Antibody variants against 2-phospho-L-lactate guanylyltransferase

Our target is 2-phospho-L-lactate guanylyltransferase: MQATAYTYDPDTRTGQVLLDDGTPVPFDAPAFDRGGLRLLRPGQRVRIEVEGTAGSEGEKDGRRITLVTLQTF

We start from this antibody Fv, its heavy chain (HC) and light chain (LC) each numbered sequentially: VH: EVQLVESGAEVKKPGSSVKVSCKASGDTFSKLSLSWVRQAPGQGLEWMGGIIIIISKTNYAQKFQGRVTITADESTSTAYMELSSLRSEDTAVYYCARILLSWDSPGQAKLGMDVWGQGTTVTVSS VL: QSALTQPASVSGSLGQSVTISCTGSSSDIGGSHSVSWYQQHPGKAPNLMIYDTTRASGVSNRFSGSKSGNTASLTISGLQAEDEADYYCSSLASLTNLVFGGGTKLTVL

Predicted complex (target, then binder):
Amino acid sequence: MQATAYTYDPDTRTGQVLLDDGTPVPFDAPAFDRGGLRLLRPGQRVRIEVEGTAGSEGEKDGRRITLVTLQTF
Amino acid sequence: EVQLVESGAEVKKPGSSVKVSCKASGDTFSKLSLSWVRQAPGQGLEWMGGIIIIISKTNYAQKFQGRVTITADESTSTAYMELSSLRSEDTAVYYCARILLSWDSPGQAKLGMDVWGQGTTVTVSS
Amino acid sequence: QSALTQPASVSGSLGQSVTISCTGSSSDIGGSHSVSWYQQHPGKAPNLMIYDTTRASGVSNRFSGSKSGNTASLTISGLQAEDEADYYCSSLASLTNLVFGGGTKLTVL
Repeated sequence: MQATAYTYDPDTRTGQVLLDDGTPVPFDAPAFDRGGLRLLRPGQRVRIEVEGTAGSEGEKDGRRITLVTLQTF
Repeated sequence: EVQLVESGAEVKKPGSSVKVSCKASGDTFSKLSLSWVRQAPGQGLEWMGGIIIIISKTNYAQKFQGRVTITADESTSTAYMELSSLRSEDTAVYYCARILLSWDSPGQAKLGMDVWGQGTTVTVSS
Repeated sequence: QSALTQPASVSGSLGQSVTISCTGSSSDIGGSHSVSWYQQHPGKAPNLMIYDTTRASGVSNRFSGSKSGNTASLTISGLQAEDEADYYCSSLASLTNLVFGGGTKLTVL
């Protein structure tokens, strides 16, 4: 699925993306490193892979990002 | 550190519009998510709407839908809130506030309005 | 009326503890909603005290927050005269979707 880079800490290689509805979803260093990117800039469009299921109304979102990489054309 | 500086006090007639500015400094403007909150004299805090600048996404409280417009100008690092069709009950202090997003592991988002403008007093009188 | 219910006022003596509650529906405060607490002195902008269960920078450890089900609580221990203020909870569903409680006036006796 596609998302927009929101934050990125180059020292820890962690950050958050925004889904198209504005939902923030965090990613960790393993998810970023598997993607092969050197860095991530705020506003950059990315392709993400997620595991787990979105939370229902009022429930915690169980989704976790497993990959952050370039968009494929 | 992020700072938010709002425009000066305004006196308006009923039926007119007001446009309050919020100039940000201390971080890249496009990274900010801003909220507009008002407080009528002797009353509580009331959320009006907000903007996620990087994706240009706005959302408004139902009460203000159709009367409020929130915009951002990246070239001046300034956000705006415009409220139209003013009435006496719109007399209030109008705040802009930055929404802090932080994250604990294992993935619980933590949100709060950690930086506030000093507020803009808008008085609506005939 | 506010989407989140707070008591209109609470009071406590110097050195005691008080707890301010904040309750709403599941859709207003349940699940992944992030609850934050604000202190406001007369004539001043609100000041963030707690977001989720974390104290904001510079906030005394006398302030603590918790959430259970659809009720969030702010506890202030060791009450001091400067704690006399209005307190608001807010529930943030997202960066652009939030509601406030009606506010609680804390009086220090």

No affinity measurements support what follows; structures and outcomes alike are predictions.

The first mutant, HC Ser33Ala + HC Ile54Leu, is expected to enhance affinity. In CDR-H1, alanine gives up serine's hydrogen bond to target Tyr6. In CDR-H2, leucine lies against target Tyr6, Pro42 and Gly43, as isoleucine did. Nearby, HC Leu101 loses target Tyr6, and LC Leu95 moves from that ring to target Pro24. Leucine's branching may fit better, but we cannot separate the two changes. This mutant becomes the parent, the design we build on and compare against.

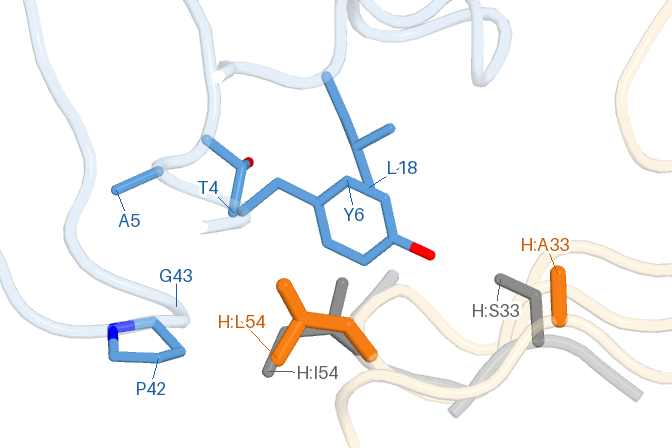
HC Ser33Ala + HC Ile54Leu near target Tyr6, Pro42 and Gly43, with old side chains gray, new ones orange and target residues blue. Throughout, dashed lines are the polar contacts of just the one model drawn; the text follows the consensus of the predictions, so the two can differ.

With HC Lys31Asn + HC Leu54Lys, predicted affinity is much lower. Position 31, in CDR-H1, loses its backbone hydrogen bond to target Tyr6. Lysine at 54 keeps target Tyr6 and Pro42 but loses Gly43, and the antibody shifts on the target. A charge probably suits this largely nonpolar patch poorly, though either change could be responsible.

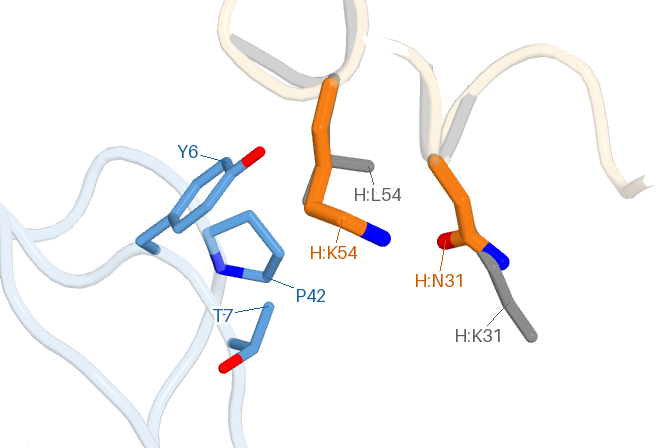
HC Lys31Asn + HC Leu54Lys near target Tyr6, Thr7 and Pro42, with the parent laid onto the new pose.

Next, HC Pro106Ser, in CDR-H3, gives higher predicted affinity. Proline only grazes target Pro26 and Arg64, and serine only grazes Arg64, so the contacts do not explain the gain. Perhaps releasing proline's backbone constraint lets the loop settle better. We carry this forward as the parent.

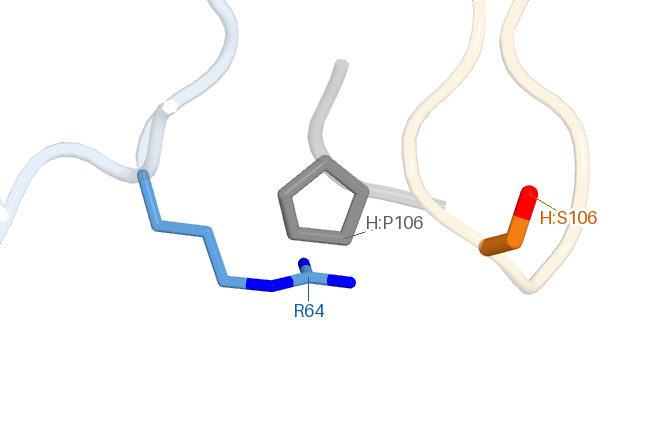
HC Pro106Ser near target Arg64, with the earlier binder laid onto the new pose.

HC Leu54Trp + HC Trp103His is expected to reduce affinity sharply. The mutant cannot be placed reliably on the target, so we have only the parent's contacts to go on. There, HC Trp103 in CDR-H3 hydrogen-bonds to target Gln16 and covers Pro24, Val25 and Pro26. Histidine offers less surface, while tryptophan at 54 may crowd the patch around target Tyr6.

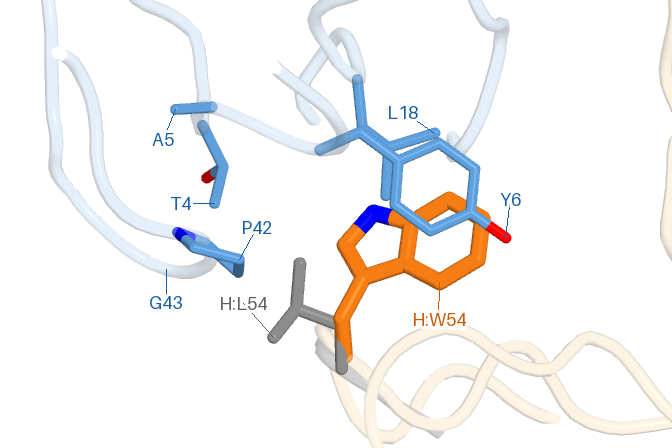
HC Leu54Trp near target Tyr6, Pro42 and Gly43, with the mutant laid onto the parent's pose.

HC Lys57His, in CDR-H2, leaves predicted affinity essentially unchanged. Both residues rest against target Asp21, and histidine adds a hydrogen bond to its backbone. That bond may merely offset the loss of a positive charge beside an aspartate. The parent keeps its lysine.

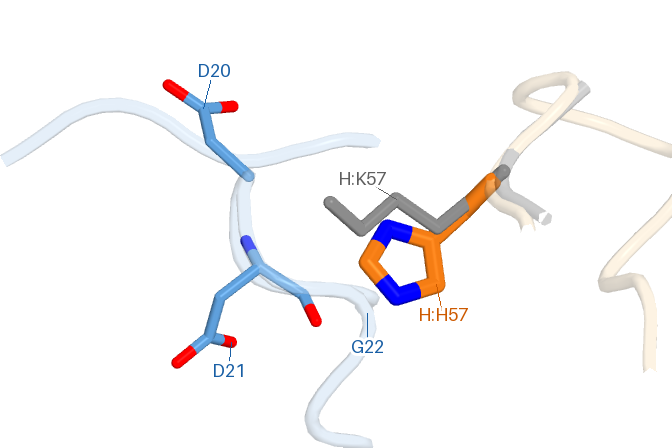
HC Lys57His beside target Asp20, Asp21 and Gly22.

Now take HC Lys31Leu, which is expected to enhance affinity. The backbone hydrogen bond to target Tyr6 survives, and leucine adds close contact with both Tyr6 and Pro42. A compact hydrophobic side chain plausibly covers these rings better than a flexible, charged one. This is our new parent.

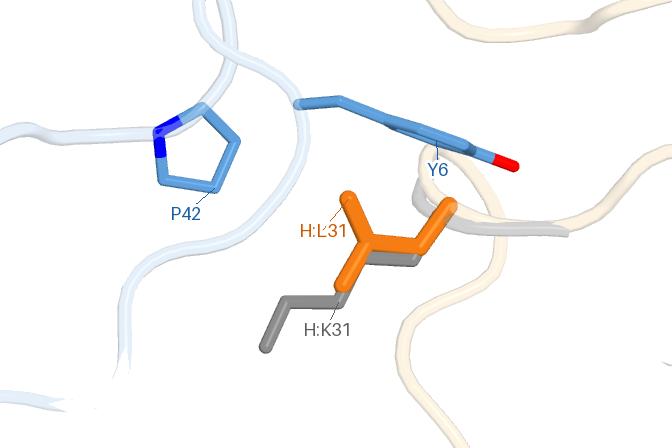
HC Lys31Leu beside target Tyr6 and Pro42.

For HC Leu101His, in CDR-H3, predicted affinity is far lower. Leucine sits against target Pro24; histidine leaves it, meets Tyr6, and hydrogen-bonds to Tyr6 and Gln16. HC Trp103 also loses target Val25. Notice that the new hydrogen bonds apparently fail to repay the lost nonpolar contact, perhaps because polar groups must shed water to form them.

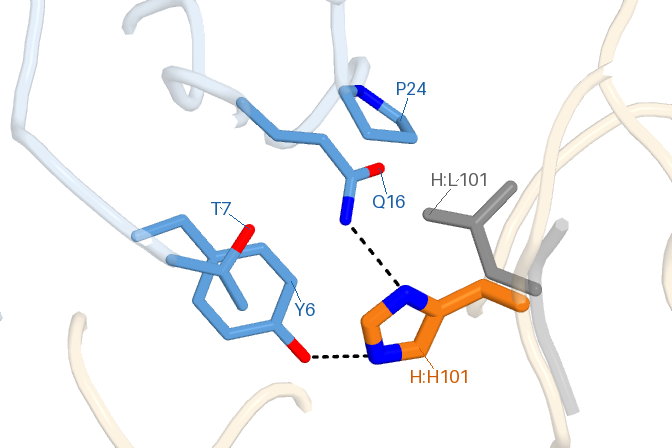
HC Leu101His among target Tyr6, Gln16 and Pro24.

HC Leu54His + LC Ser26Lys is expected to reduce affinity greatly, and no trustworthy bound structure emerges. In the parent, LC Ser26 in CDR-L1 only brushes target Glu57 and Gly58, whereas HC Leu54 is well engaged. That makes the polar ring at 54 the likelier cause, although this pair cannot prove it.

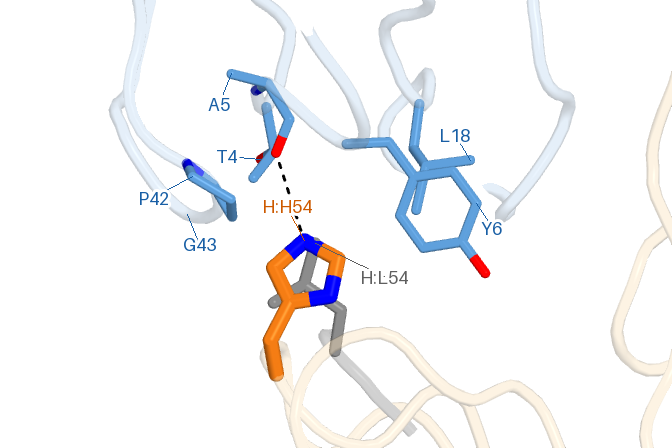
HC Leu54His near target Tyr6, Pro42 and Gly43.

With HC Lys57Glu + LC Ser32Gly, predicted affinity is lower. Glutamate still contacts target Asp21, but now like charges are neighbors and may repel. In CDR-L1, serine's faint contact with target Glu59, Lys60 and Asp61 shrinks to Lys60 alone, and glycine could also loosen the loop. Either change may contribute.

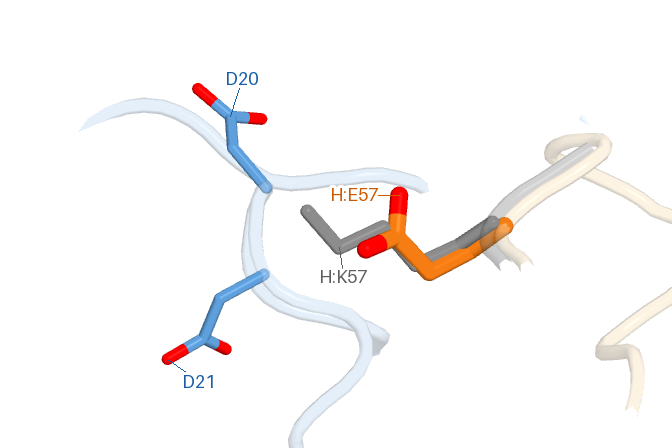
HC Lys57Glu beside target Asp20 and Asp21.

HC Leu31Phe + LC Ser26Val is expected to reduce affinity. Phenylalanine keeps the backbone hydrogen bond to target Tyr6 and the contact with Pro42, but no longer nestles against Tyr6. Valine makes fuller contact with target Glu57 than serine did, yet the pair still falls short of the parent.

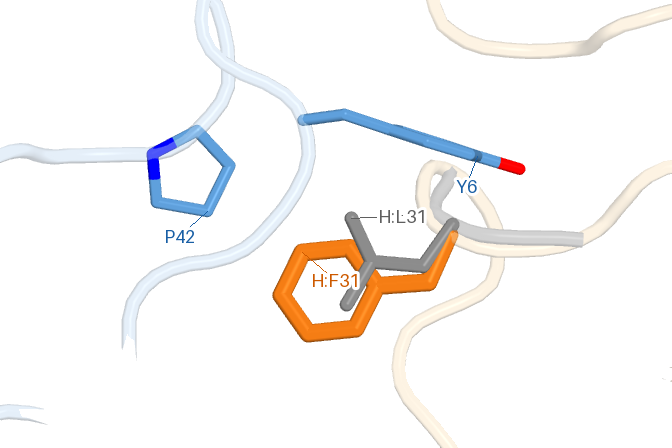
HC Leu31Phe beside target Tyr6 and Pro42.

What about HC Leu31Tyr? Predicted affinity is lower. The backbone bond and the contact with target Pro42 persist, but the side chain trades target Tyr6 for Thr7. Elsewhere, HC Ile55 loses target Thr4, while HC Leu101 gains target Gln16. The aromatic ring seems unable to sit where leucine does.

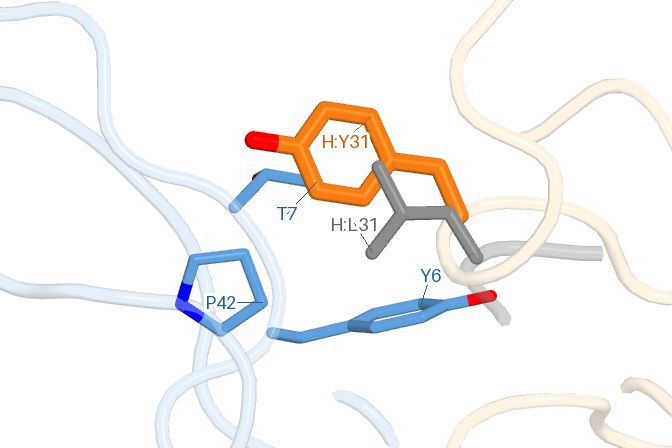
HC Leu31Tyr beside target Tyr6, Thr7 and Pro42.

HC Ile52His, in CDR-H2, is expected to reduce affinity severely. Isoleucine lies against target Gly22, while the histidine mutant has no dependable placement. Glycine leaves its backbone open to close approach, and we can infer that an aliphatic side chain suits that surface better than a polar ring.

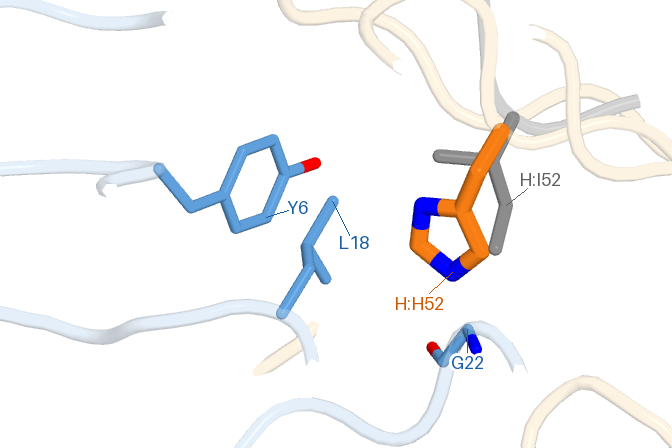
HC Ile52His near target Tyr6, Leu18 and Gly22.

For HC Trp103His on its own, predicted affinity is lower. Histidine preserves the hydrogen bond to target Gln16 and still reaches Pro26, but loses Pro24 and Val25. HC Leu54 also loses target Pro42, although HC Leu101 gains target Tyr6 and Gln16. Tryptophan's breadth therefore seems to matter beyond its hydrogen bond. The earlier pairing with HC Leu54Trp fared worse against its own parent, suggesting that bulk at 54 carries a separate cost.

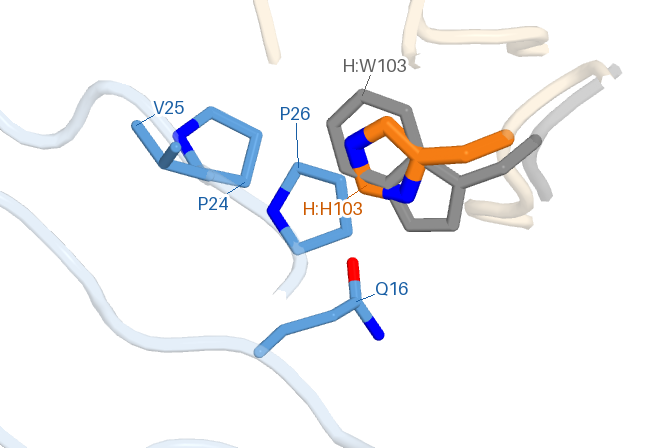
HC Trp103His beside target Gln16, Pro24, Val25 and Pro26.

LC Ser27Pro + LC Leu95Asp gives much lower predicted affinity, with a complex too uncertain to interpret. In the parent, LC Ser27 meets target Glu57, and LC Leu95 in CDR-L3 meets target Pro24. Proline may distort CDR-L1, and aspartate would bring charge to a nonpolar contact; we cannot say which matters more.

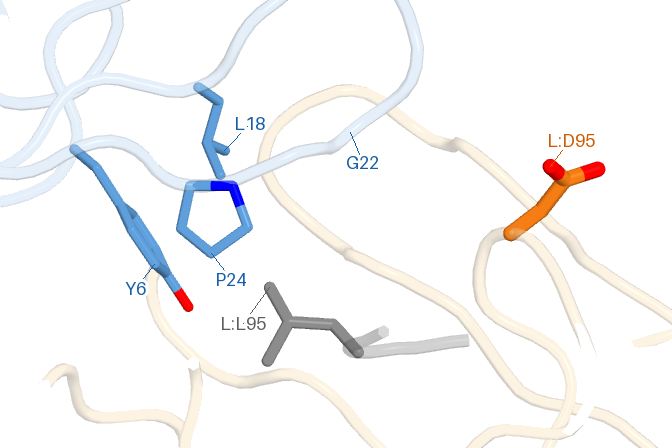
LC Leu95Asp near target Tyr6, Leu18, Gly22 and Pro24, with the mutant laid onto the parent's pose.

HC Leu31Phe alone is expected to reduce affinity. Again the backbone bond and the contact with target Pro42 remain, while the snug fit against target Tyr6 goes. So phenylalanine is unfavorable even without the accompanying LC change, probably because of its shape.

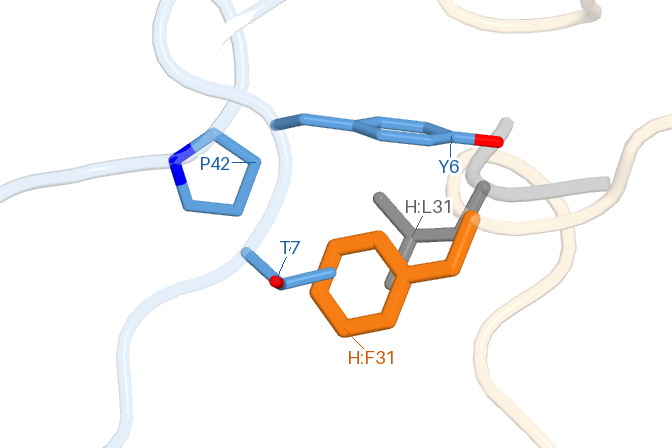
HC Leu31Phe beside target Tyr6, Thr7 and Pro42.

With HC Trp103Ile + LC Gly31Tyr, predicted affinity is far lower. Isoleucine still touches target Gln16 and Pro26, but loses the hydrogen bond, along with Pro24 and Val25. The CDR-L1 tyrosine keeps glycine's backbone hydrogen bond to target Gly58 and adds contact with Lys60. Among the wider rearrangements, HC Leu54 loses target Pro42, LC Leu95 loses target Pro24, and HC Gln108 loses its hydrogen bond to the backbone of target Asp61. Removing tryptophan probably contributes, but tyrosine may share the blame. The parent stands.

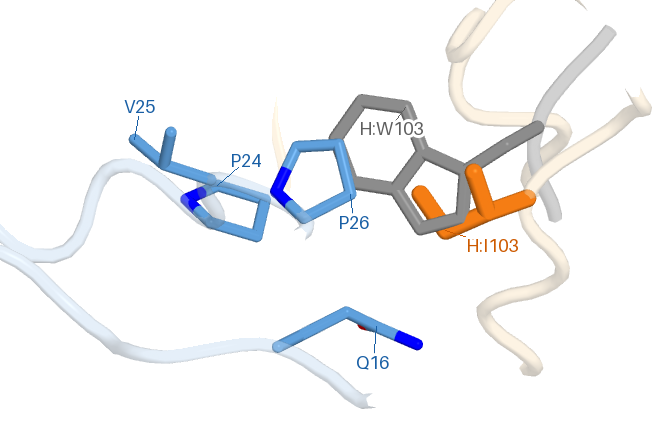
HC Trp103Ile beside target Gln16, Pro24, Val25 and Pro26.

The best design overall carries HC Lys31Leu + HC Ser33Ala + HC Ile54Leu + HC Pro106Ser. Its interface is modelled with confidence, and its predicted affinity is far higher than that of the starting antibody.

Here is its sequence: VH: EVQLVESGAEVKKPGSSVKVSCKASGDTFSLLALSWVRQAPGQGLEWMGGIIILISKTNYAQKFQGRVTITADESTSTAYMELSSLRSEDTAVYYCARILLSWDSSGQAKLGMDVWGQGTTVTVSS VL: QSALTQPASVSGSLGQSVTISCTGSSSDIGGSHSVSWYQQHPGKAPNLMIYDTTRASGVSNRFSGSKSGNTASLTISGLQAEDEADYYCSSLASLTNLVFGGGTKLTVL

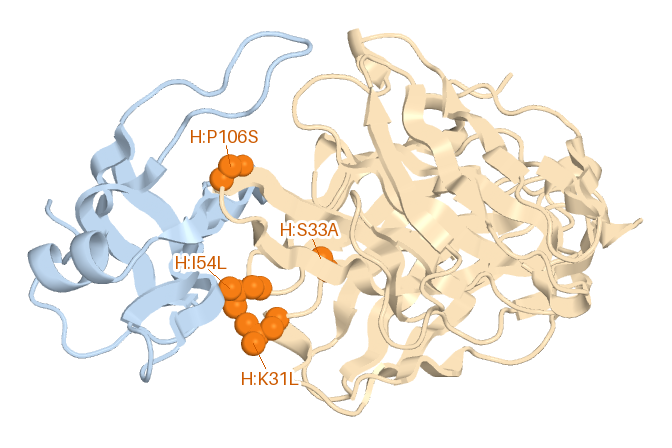
The whole final complex, with the target pale blue, the binder pale orange and side chains that differ from the start as orange spheres.

So what does this target want from a binder? The predictions favor aliphatic side chains around target Tyr6 and Pro42, with leucine at HC 31 and HC 54. Alongside them, HC Ile52 covers target Gly22, and HC Ile55 meets target Thr4 and Leu18. Around target Pro24, they favor leucine at HC 101 and probably LC 95, plus tryptophan at HC 103, which combines a broad surface with a hydrogen bond to target Gln16.

Toward the edges, the predictions prefer serine to proline at HC 106, and accept lysine or histidine at HC 57. HC Gln108, LC Ser27 and LC Gly31 hold the target loop from Glu57 to Asp61, though none is varied alone. The predictions argue against aromatic rings at HC 31, histidine at HC 52 or HC 101, and smaller residues at HC 103. Less certainly, since the evidence comes from paired changes, they disfavor polar or bulky residues at HC 54 and acidic ones at HC 57 or LC 95. Above all, they favor well-fitted nonpolar contact over extra hydrogen bonds.